# Mutating a nanobody against N-acetylmuramoyl-L-alanine amidase

The target, N-acetylmuramoyl-L-alanine amidase (possibly one domain of it): MSNPSRYAVTLPGVPGTHAPPEVVIVHATGEMTANGPVYADPPGTFRVEIAGETARPLAEPSGPGQHTCLHAVPLP

The starting nanobody: QLQLVESGGGLVQAGGSLRLSCTASGSITEGGWFRQGPGKEREFVAYIDLSDGSTYYADSVKGRFTISRDNAKNTLYLQMNSLKSEDTAVYYCAASAEDDPYLLVWGKGTRVTVSS

In silico complex, binder last:
């Protein structure tokens, strides 16, 4: 099977709360980078590169490139 | 916030059957079951899209597991037949609320152990 059409991506928790972190469904955009395929939420404002079970947000401004790694689970 | 409660896990002999339940606190639009075995990544097991009734199964469980629903109870079921030791895992329910379908909620999981 080729790349999954969707992933569930776990967002970072909100500091100071005990609520579980939100999990967002993202969809394949058809875009590919050197790090992997790009997925986005429906508005297109949360975009990630996914490799294995890791999602890396694209919205972080540069600087030294270390970036948040989020957990991604493929969905049918 | 949607809440999910799994139940039905336990110890069962190979070749046996077990039915898992996942009760949601409100109406859902899609959902299913994932599992995580010892030392493994969480993997897709079965899923249902309630808008059109489509069902999806991992190849490893096709023909043995059946996902179903009871909309009046906001409940999903996973009927597991012909269980194998490889099916040993923590099984997680996941679902999206009808009124917030871009978010997915995970349950806390229920353990299934298949002994030979």
């Amino acid at each position: 099977m080729s790349n999954p059409s969707r992933y569930a991506v776990t967002l970072p928790g909100v500091p100071g709360t005990h609520a579980p972190p939100e999990v967002v469904i993202v969809h394949a955009t058809g875009e590919m980078t050197a790090n992997g395929p790009v997925y986005a939420d429906p508005p297109g404002t949360f975009r990630v590169e996914i490799a294995g079970e890791t999602a890396r947000p694209l919205a972080e401004p540069s600087g030294p490139g270390q970036h948040t790694c989020l957990h991604a689970v493929p969905l049918p | 916030q949607l809440q999910l409660v799994e139940s039905g896990g336990g110890l069962v002999q190979a070749g046996g059957s077990l039915r898992l339940s996942c009760t949601a606190s409100g109406s859902i639009t899609e959902g299913g079951w994932f599992r995580q075995g010892p030392g493994k990544e969480r993997e897709f097991v079965a899923y249902i899209d309630l808008s059109d009734g489509s069902t999806y199964y991992a190849d490893s469980v096709k023909g043995r597991f059946t996902i179903s629903r009871d909309n009046a109870k906001n409940t999903l079921y996973l009927q597991m037949n012909s269980l194998k030791s490889e099916d040993t895992a923590v099984y997680y329910c996941a679902a999206s609320a009808e009124d917030d379908p871009y978010l997915l909620v995970w349950g806390k999981g229920t353990r299934v152990t298949v002994s030979s």

The target site combines strand residues, including R6, V23 to I25 and V73 to L75, with loop residues such as P42 and P76. Binder Y102 and L104 form backbone hydrogen bonds with target I25 and V23, while binder L103 rests on target V24. Binder F34, F44, Y47, Y56 and W106 cover nonpolar target residues, and binder E30 forms a salt bridge with target R6.

All structures here are modeled, so every effect on binding is a prediction rather than a measurement. Each step mutates the working design, the best binder so far. Numbering is sequential along each chain, not an antibody scheme.

## Step 1: E30W and L103R

Is the version with E30W and L103R a better binder than the starting design?

Prediction: No, a far poorer one. Binder E30 pairs with target R6 and L103 touches target V24, but the variant has no reliable pose. Losing either the charge pair or the nonpolar contact could be responsible.

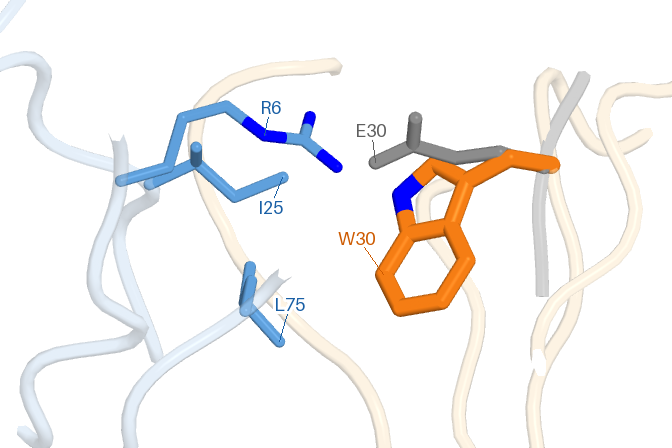
E30W overlaid on the earlier pose, with the old side chain gray, the new one orange, and target R6, I25 and L75 blue. These views use one predicted model apiece and draw its polar contacts as dashes; the text counts only contacts that most of the models share.

## Step 2: L103Y

Would the L103Y variant bind better or worse than the working design?

Prediction: Neither; about the same. Tyrosine lies against target V24 as leucine does, apparently doing the same job. The working design keeps leucine.

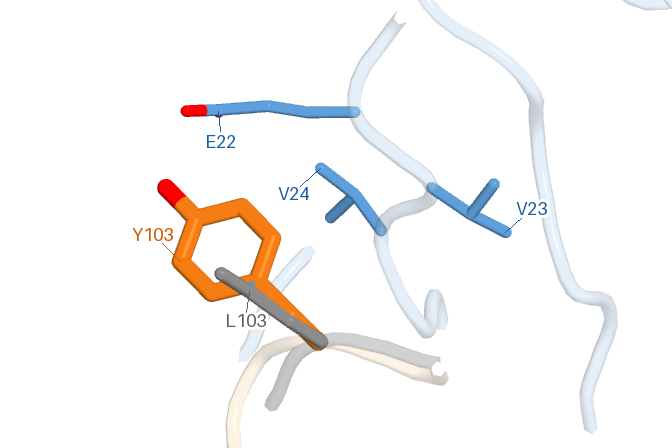
L103Y with target E22, V23 and V24.

## Step 3: Y102M

Suppose someone swaps in Y102M. Is that an upgrade for binding?

Prediction: No, a downgrade. Tyrosine meets target P42 and bonds through its backbone to target I25, while the methionine variant cannot be placed confidently. The ring may help seat this version of the binder.

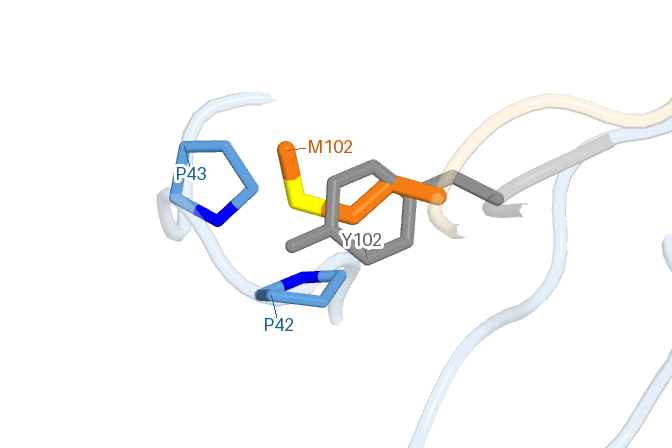
Y102M with target P42 and P43.

## Step 4: Y47F

Is the Y47F variant the better binder here?

Prediction: No, it is worse. Y47 rests on target P76, and removing its hydroxyl leaves the pose uncertain. The contacts do not explain why.

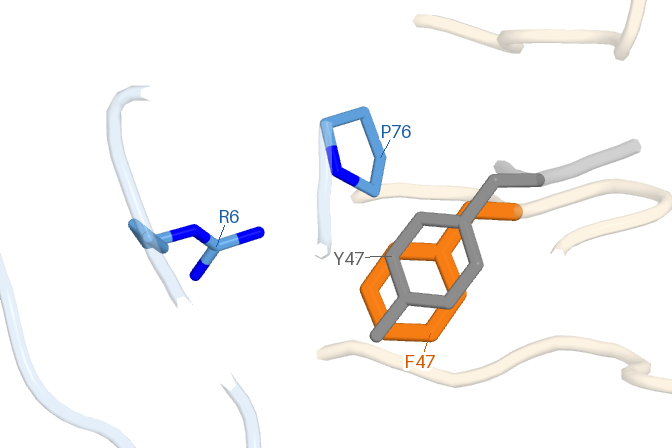
Y47F with target R6 and P76.

## Step 5: L104V

Is binding preserved, improved or reduced following L104V?

Prediction: Greatly reduced. Leucine nestles against target V23 and I25, whereas valine yields no dependable pose. The shorter side chain may not reach across this patch.

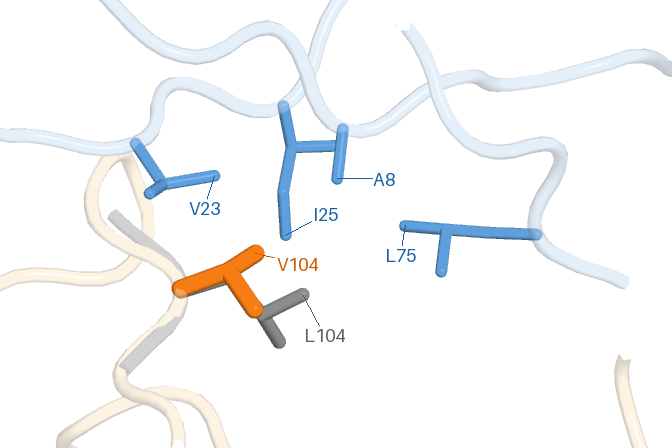
L104V overlaid on the earlier pose, with target A8, V23, I25 and L75.

## Step 6: Y47W and L103Y

Does combining Y47W and L103Y make a better binder than the working design?

Prediction: Yes, a better one. W47 keeps the contact with target P76 and adds L75, while Y103 touches target E22 as well as V24. Since L103Y alone changes little, the broader tryptophan ring probably contributes, alone or together with tyrosine. Both mutations carry forward.

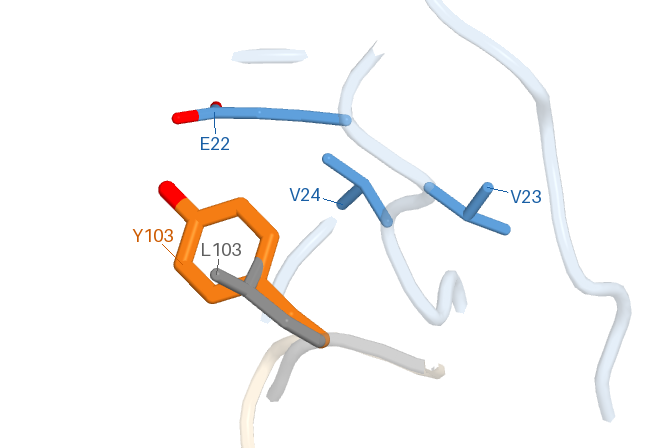
L103Y with target E22, V23 and V24.

## Step 7: S96L

Would the S96L variant bind the target better or worse than the working design?

Prediction: Much worse. Serine only grazes target I25, and with leucine no clear binding arrangement emerges. There may be too little room for a longer side chain.

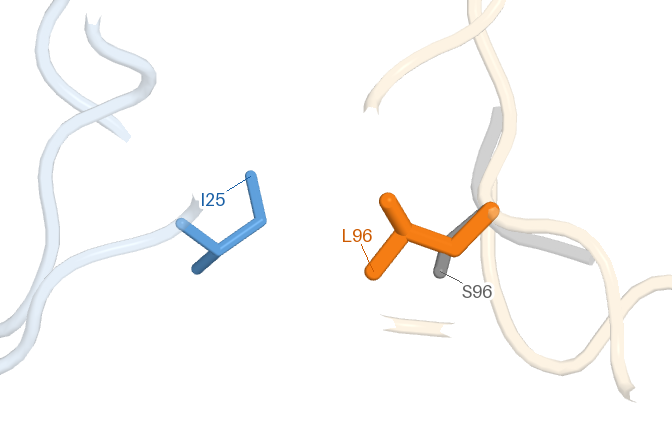
S96L with target I25.

## Step 8: Y102M

Suppose Y102M goes into the design that now carries W47 and Y103. Is that an upgrade?

Prediction: Yes, an upgrade, and it is kept. The backbone bond to target I25 survives, while packing shifts from target P42 and P43 to D41 and P42. The same mutation loses in step 3, so flexible methionine seems to suit this loop only with the right partners in the binder.

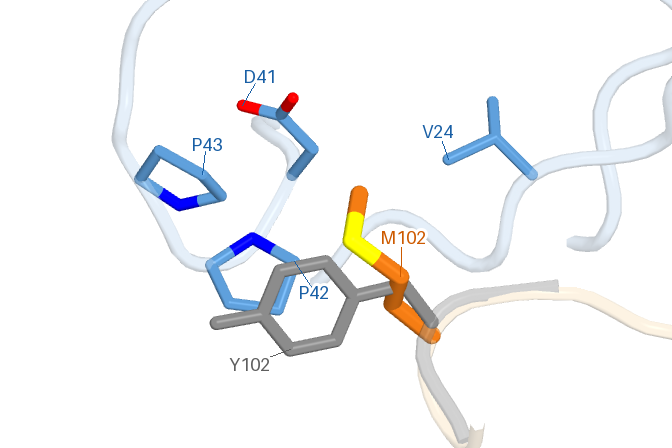
Y102M with target V24, D41, P42 and P43.

## Step 9: S96E and Y103K

Is the variant with S96E and Y103K the better binder?

Prediction: No, it is far worse. S96 brushes target I25 and Y103 covers target E22 and V24, but the variant's placement is uncertain. Either new charge could be costly beside nonpolar residues.

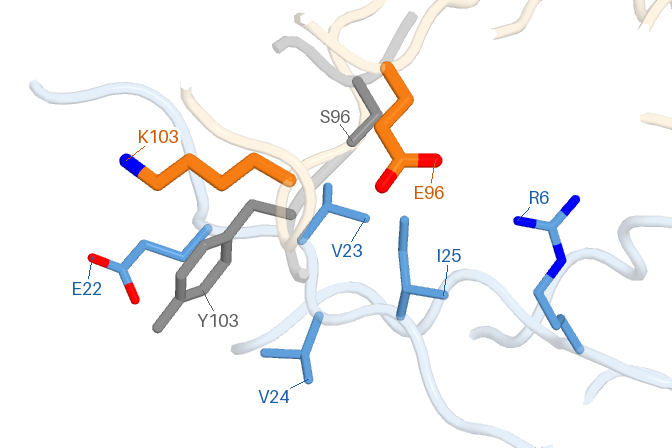
S96E and Y103K with target R6, E22, V23, V24 and I25.

## Step 10: L104V

Does L104V preserve, improve or reduce binding in the present working design?

Prediction: It sharply reduces it again. Leucine's fit on target V23 and I25 gives way to an unsettled pose, so the mutations gained since step 5 do not compensate.

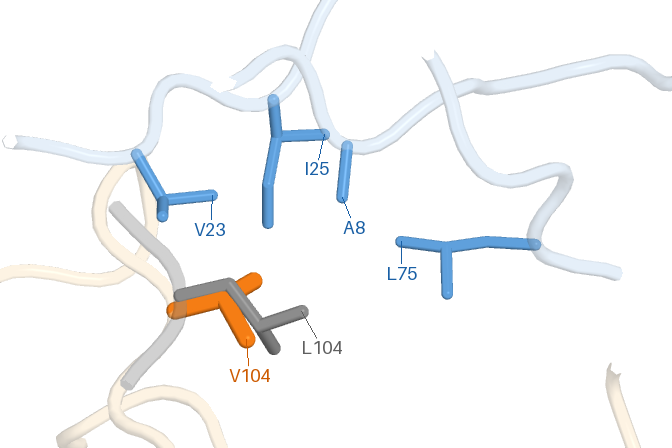
L104V with target A8, V23, I25 and L75.

## Step 11: Y103F and L104I

Do Y103F and L104I together give a better binder?

Prediction: No, a much poorer one. The original pair spans target E22 to I25, while the new pair has no trustworthy placement. One mutation removes a hydroxyl and the other moves a branch, and this step cannot separate their effects.

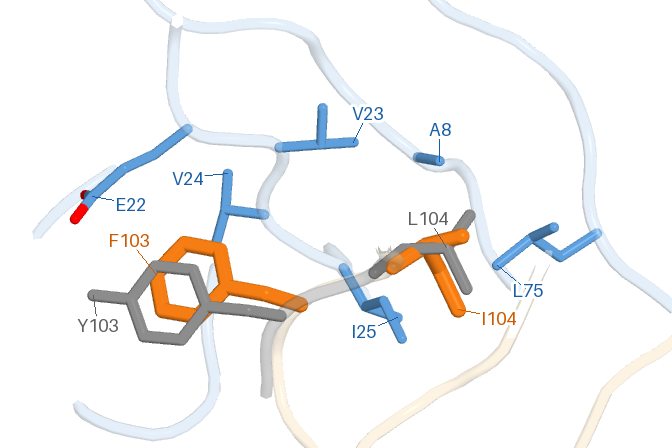
Y103F and L104I overlaid on the earlier pose, with target A8, E22 to I25, and L75.

## Step 12: S96K

Would the S96K variant bind better or worse?

Prediction: Far worse. Serine's light touch on target I25 is replaced by an uncertain pose. Lysine is long and charged, so crowding and burial of its charge are both plausible costs.

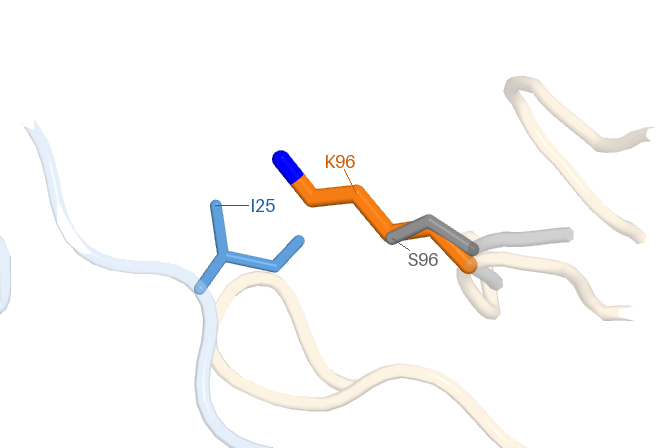
S96K with target I25.

## Step 13: Y103V

Would swapping in Y103V be an upgrade?

Prediction: No, a large downgrade. Tyrosine lies across target E22 and V24, but valine gives no convincing complex. Leucine serves at this position earlier, so valine's shorter reach or branching near the backbone may be the trouble.

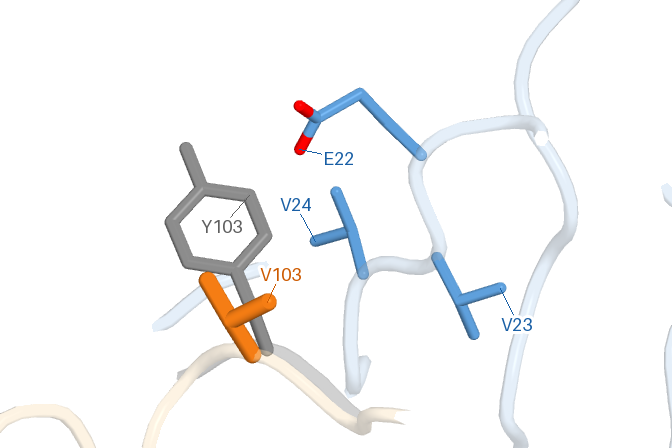
Y103V with target E22, V23 and V24.

## Step 14: L104I

Does L104I alone give the better binder?

Prediction: No, a far worse one. Leucine fits against target V23 and I25, yet its isomer leaves the pose unresolved, suggesting that shape matters beyond size and hydrophobicity. This mutation could by itself account for step 11.

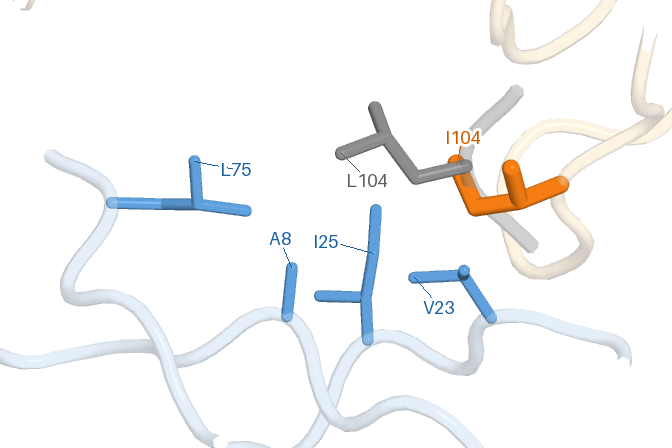
L104I with target A8, V23, I25 and L75.

## Step 15: Y103V and L104S

Is binding preserved, improved or reduced after Y103V and L104S?

Prediction: Heavily reduced. The contacts along target E22 to I25 can no longer be modeled reliably. Y103V already loses badly alone, so any added cost of small, polar serine is unknown.

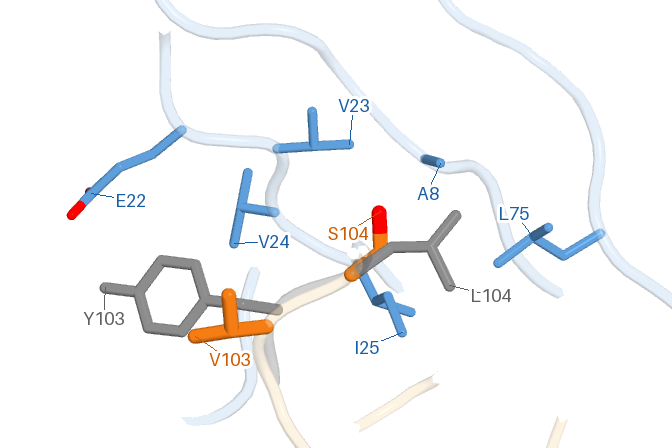
Y103V and L104S overlaid on the earlier pose, with target A8, E22 to I25, and L75.

## Step 16: S96V

Is the S96V version a better binder than the working design?

Prediction: Yes, it is better, and it carries forward. Like serine, valine only skims target I25, but binder L104 now also reaches target A8. A compact nonpolar side chain may help indirectly by settling that leucine.

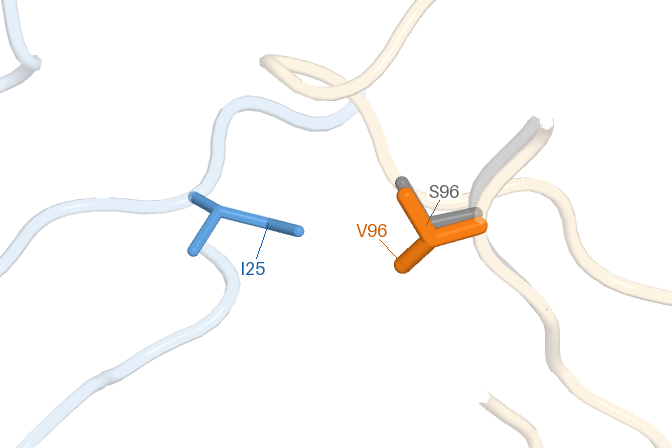
S96V with target I25.

## Step 17: L104N

Would the L104N variant bind the target better or worse?

Prediction: Much worse. Leucine now touches target A8, V23 and I25, whereas the asparagine variant finds no secure placement. Its polar amide is probably a poor match for these hydrocarbon side chains.

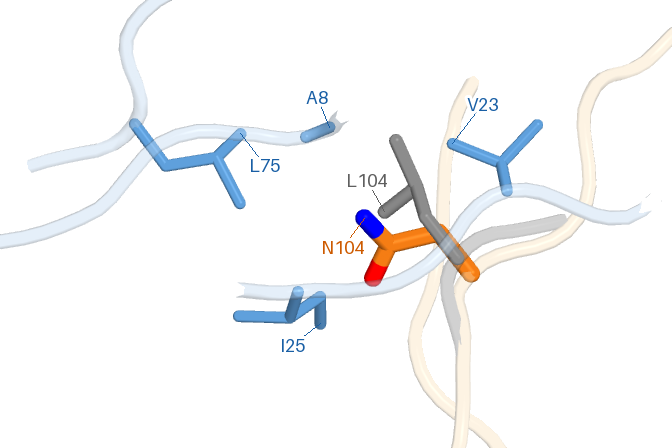
L104N overlaid on the earlier pose, with target A8, V23, I25 and L75.

## Step 18: Y103N and L104V

Suppose Y103N and L104V go in together. Is that an upgrade?

Prediction: No, a steep downgrade. Packing on target A8 and E22 to I25 gives way to a doubtful pose. L104V loses twice on its own, so asparagine's share is unclear.

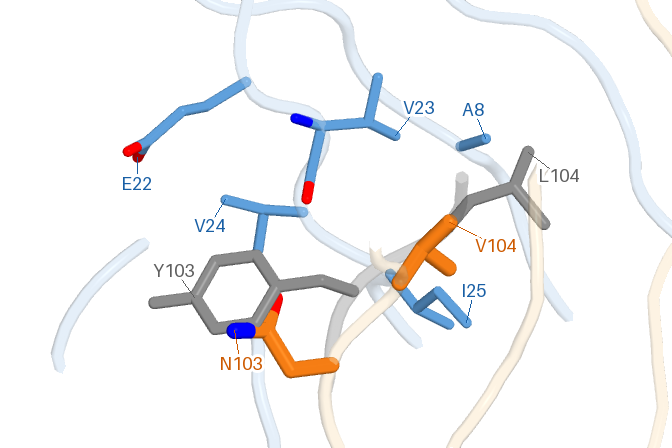
Y103N and L104V with target A8, E22, V23, V24 and I25.

## Step 19: Y103T

Is the Y103T variant the better binder here?

Prediction: No, it is far worse. Tyrosine covers target E22 and V24, while threonine leaves the binder's position unclear. Like valine, it is short and branches near the backbone, which points to a shared problem of reach or shape.

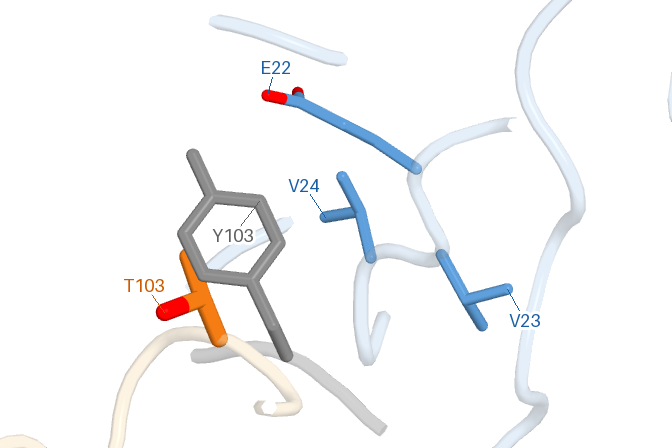
Y103T with target E22, V23 and V24.

## What does this target want from a binder?

The best design overall carries Y47W, S96V, Y102M and L103Y: QLQLVESGGGLVQAGGSLRLSCTASGSITEGGWFRQGPGKEREFVAWIDLSDGSTYYADSVKGRFTISRDNAKNTLYLQMNSLKSEDTAVYYCAAVAEDDPMYLVWGKGTRVTVSS

It is predicted to bind far better than the start, with moderate confidence in the modeled interface.

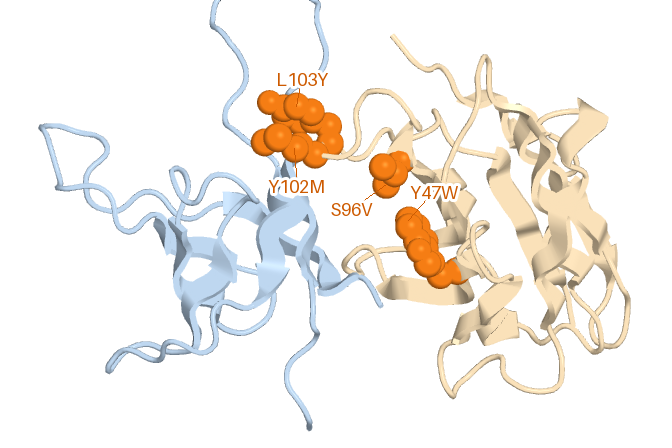
The final complex, with the target pale blue, the binder pale orange and side chains that differ from the start as orange spheres.

The predictions favor a binder that pairs with the target strand, through backbone hydrogen bonds from binder 102 and 104 to target I25 and V23. Binder 104 calls for leucine over target A8, V23 and I25. Binder 103 suits a large side chain such as tyrosine over target E22 and V24. At binder 102, methionine is favored once W47 and Y103 are present, and it finishes against target P42 and P43.

Nearby, the predictions favor compact valine at binder 96 and, alongside Y103, tryptophan at binder 47 over target L75 and P76. Binder F34, F44, Y56 and W106 supply further aromatic packing, and binder E30 keeps its salt bridge to target R6, though none is tested alone. Binder E41 remains near the like-charged target E53, with untested consequences.

The changes to avoid, according to the predictions, are long side chains at binder 96, short branched ones at 103, phenylalanine at 47, and replacing leucine at 104, even with a relative as close as isoleucine.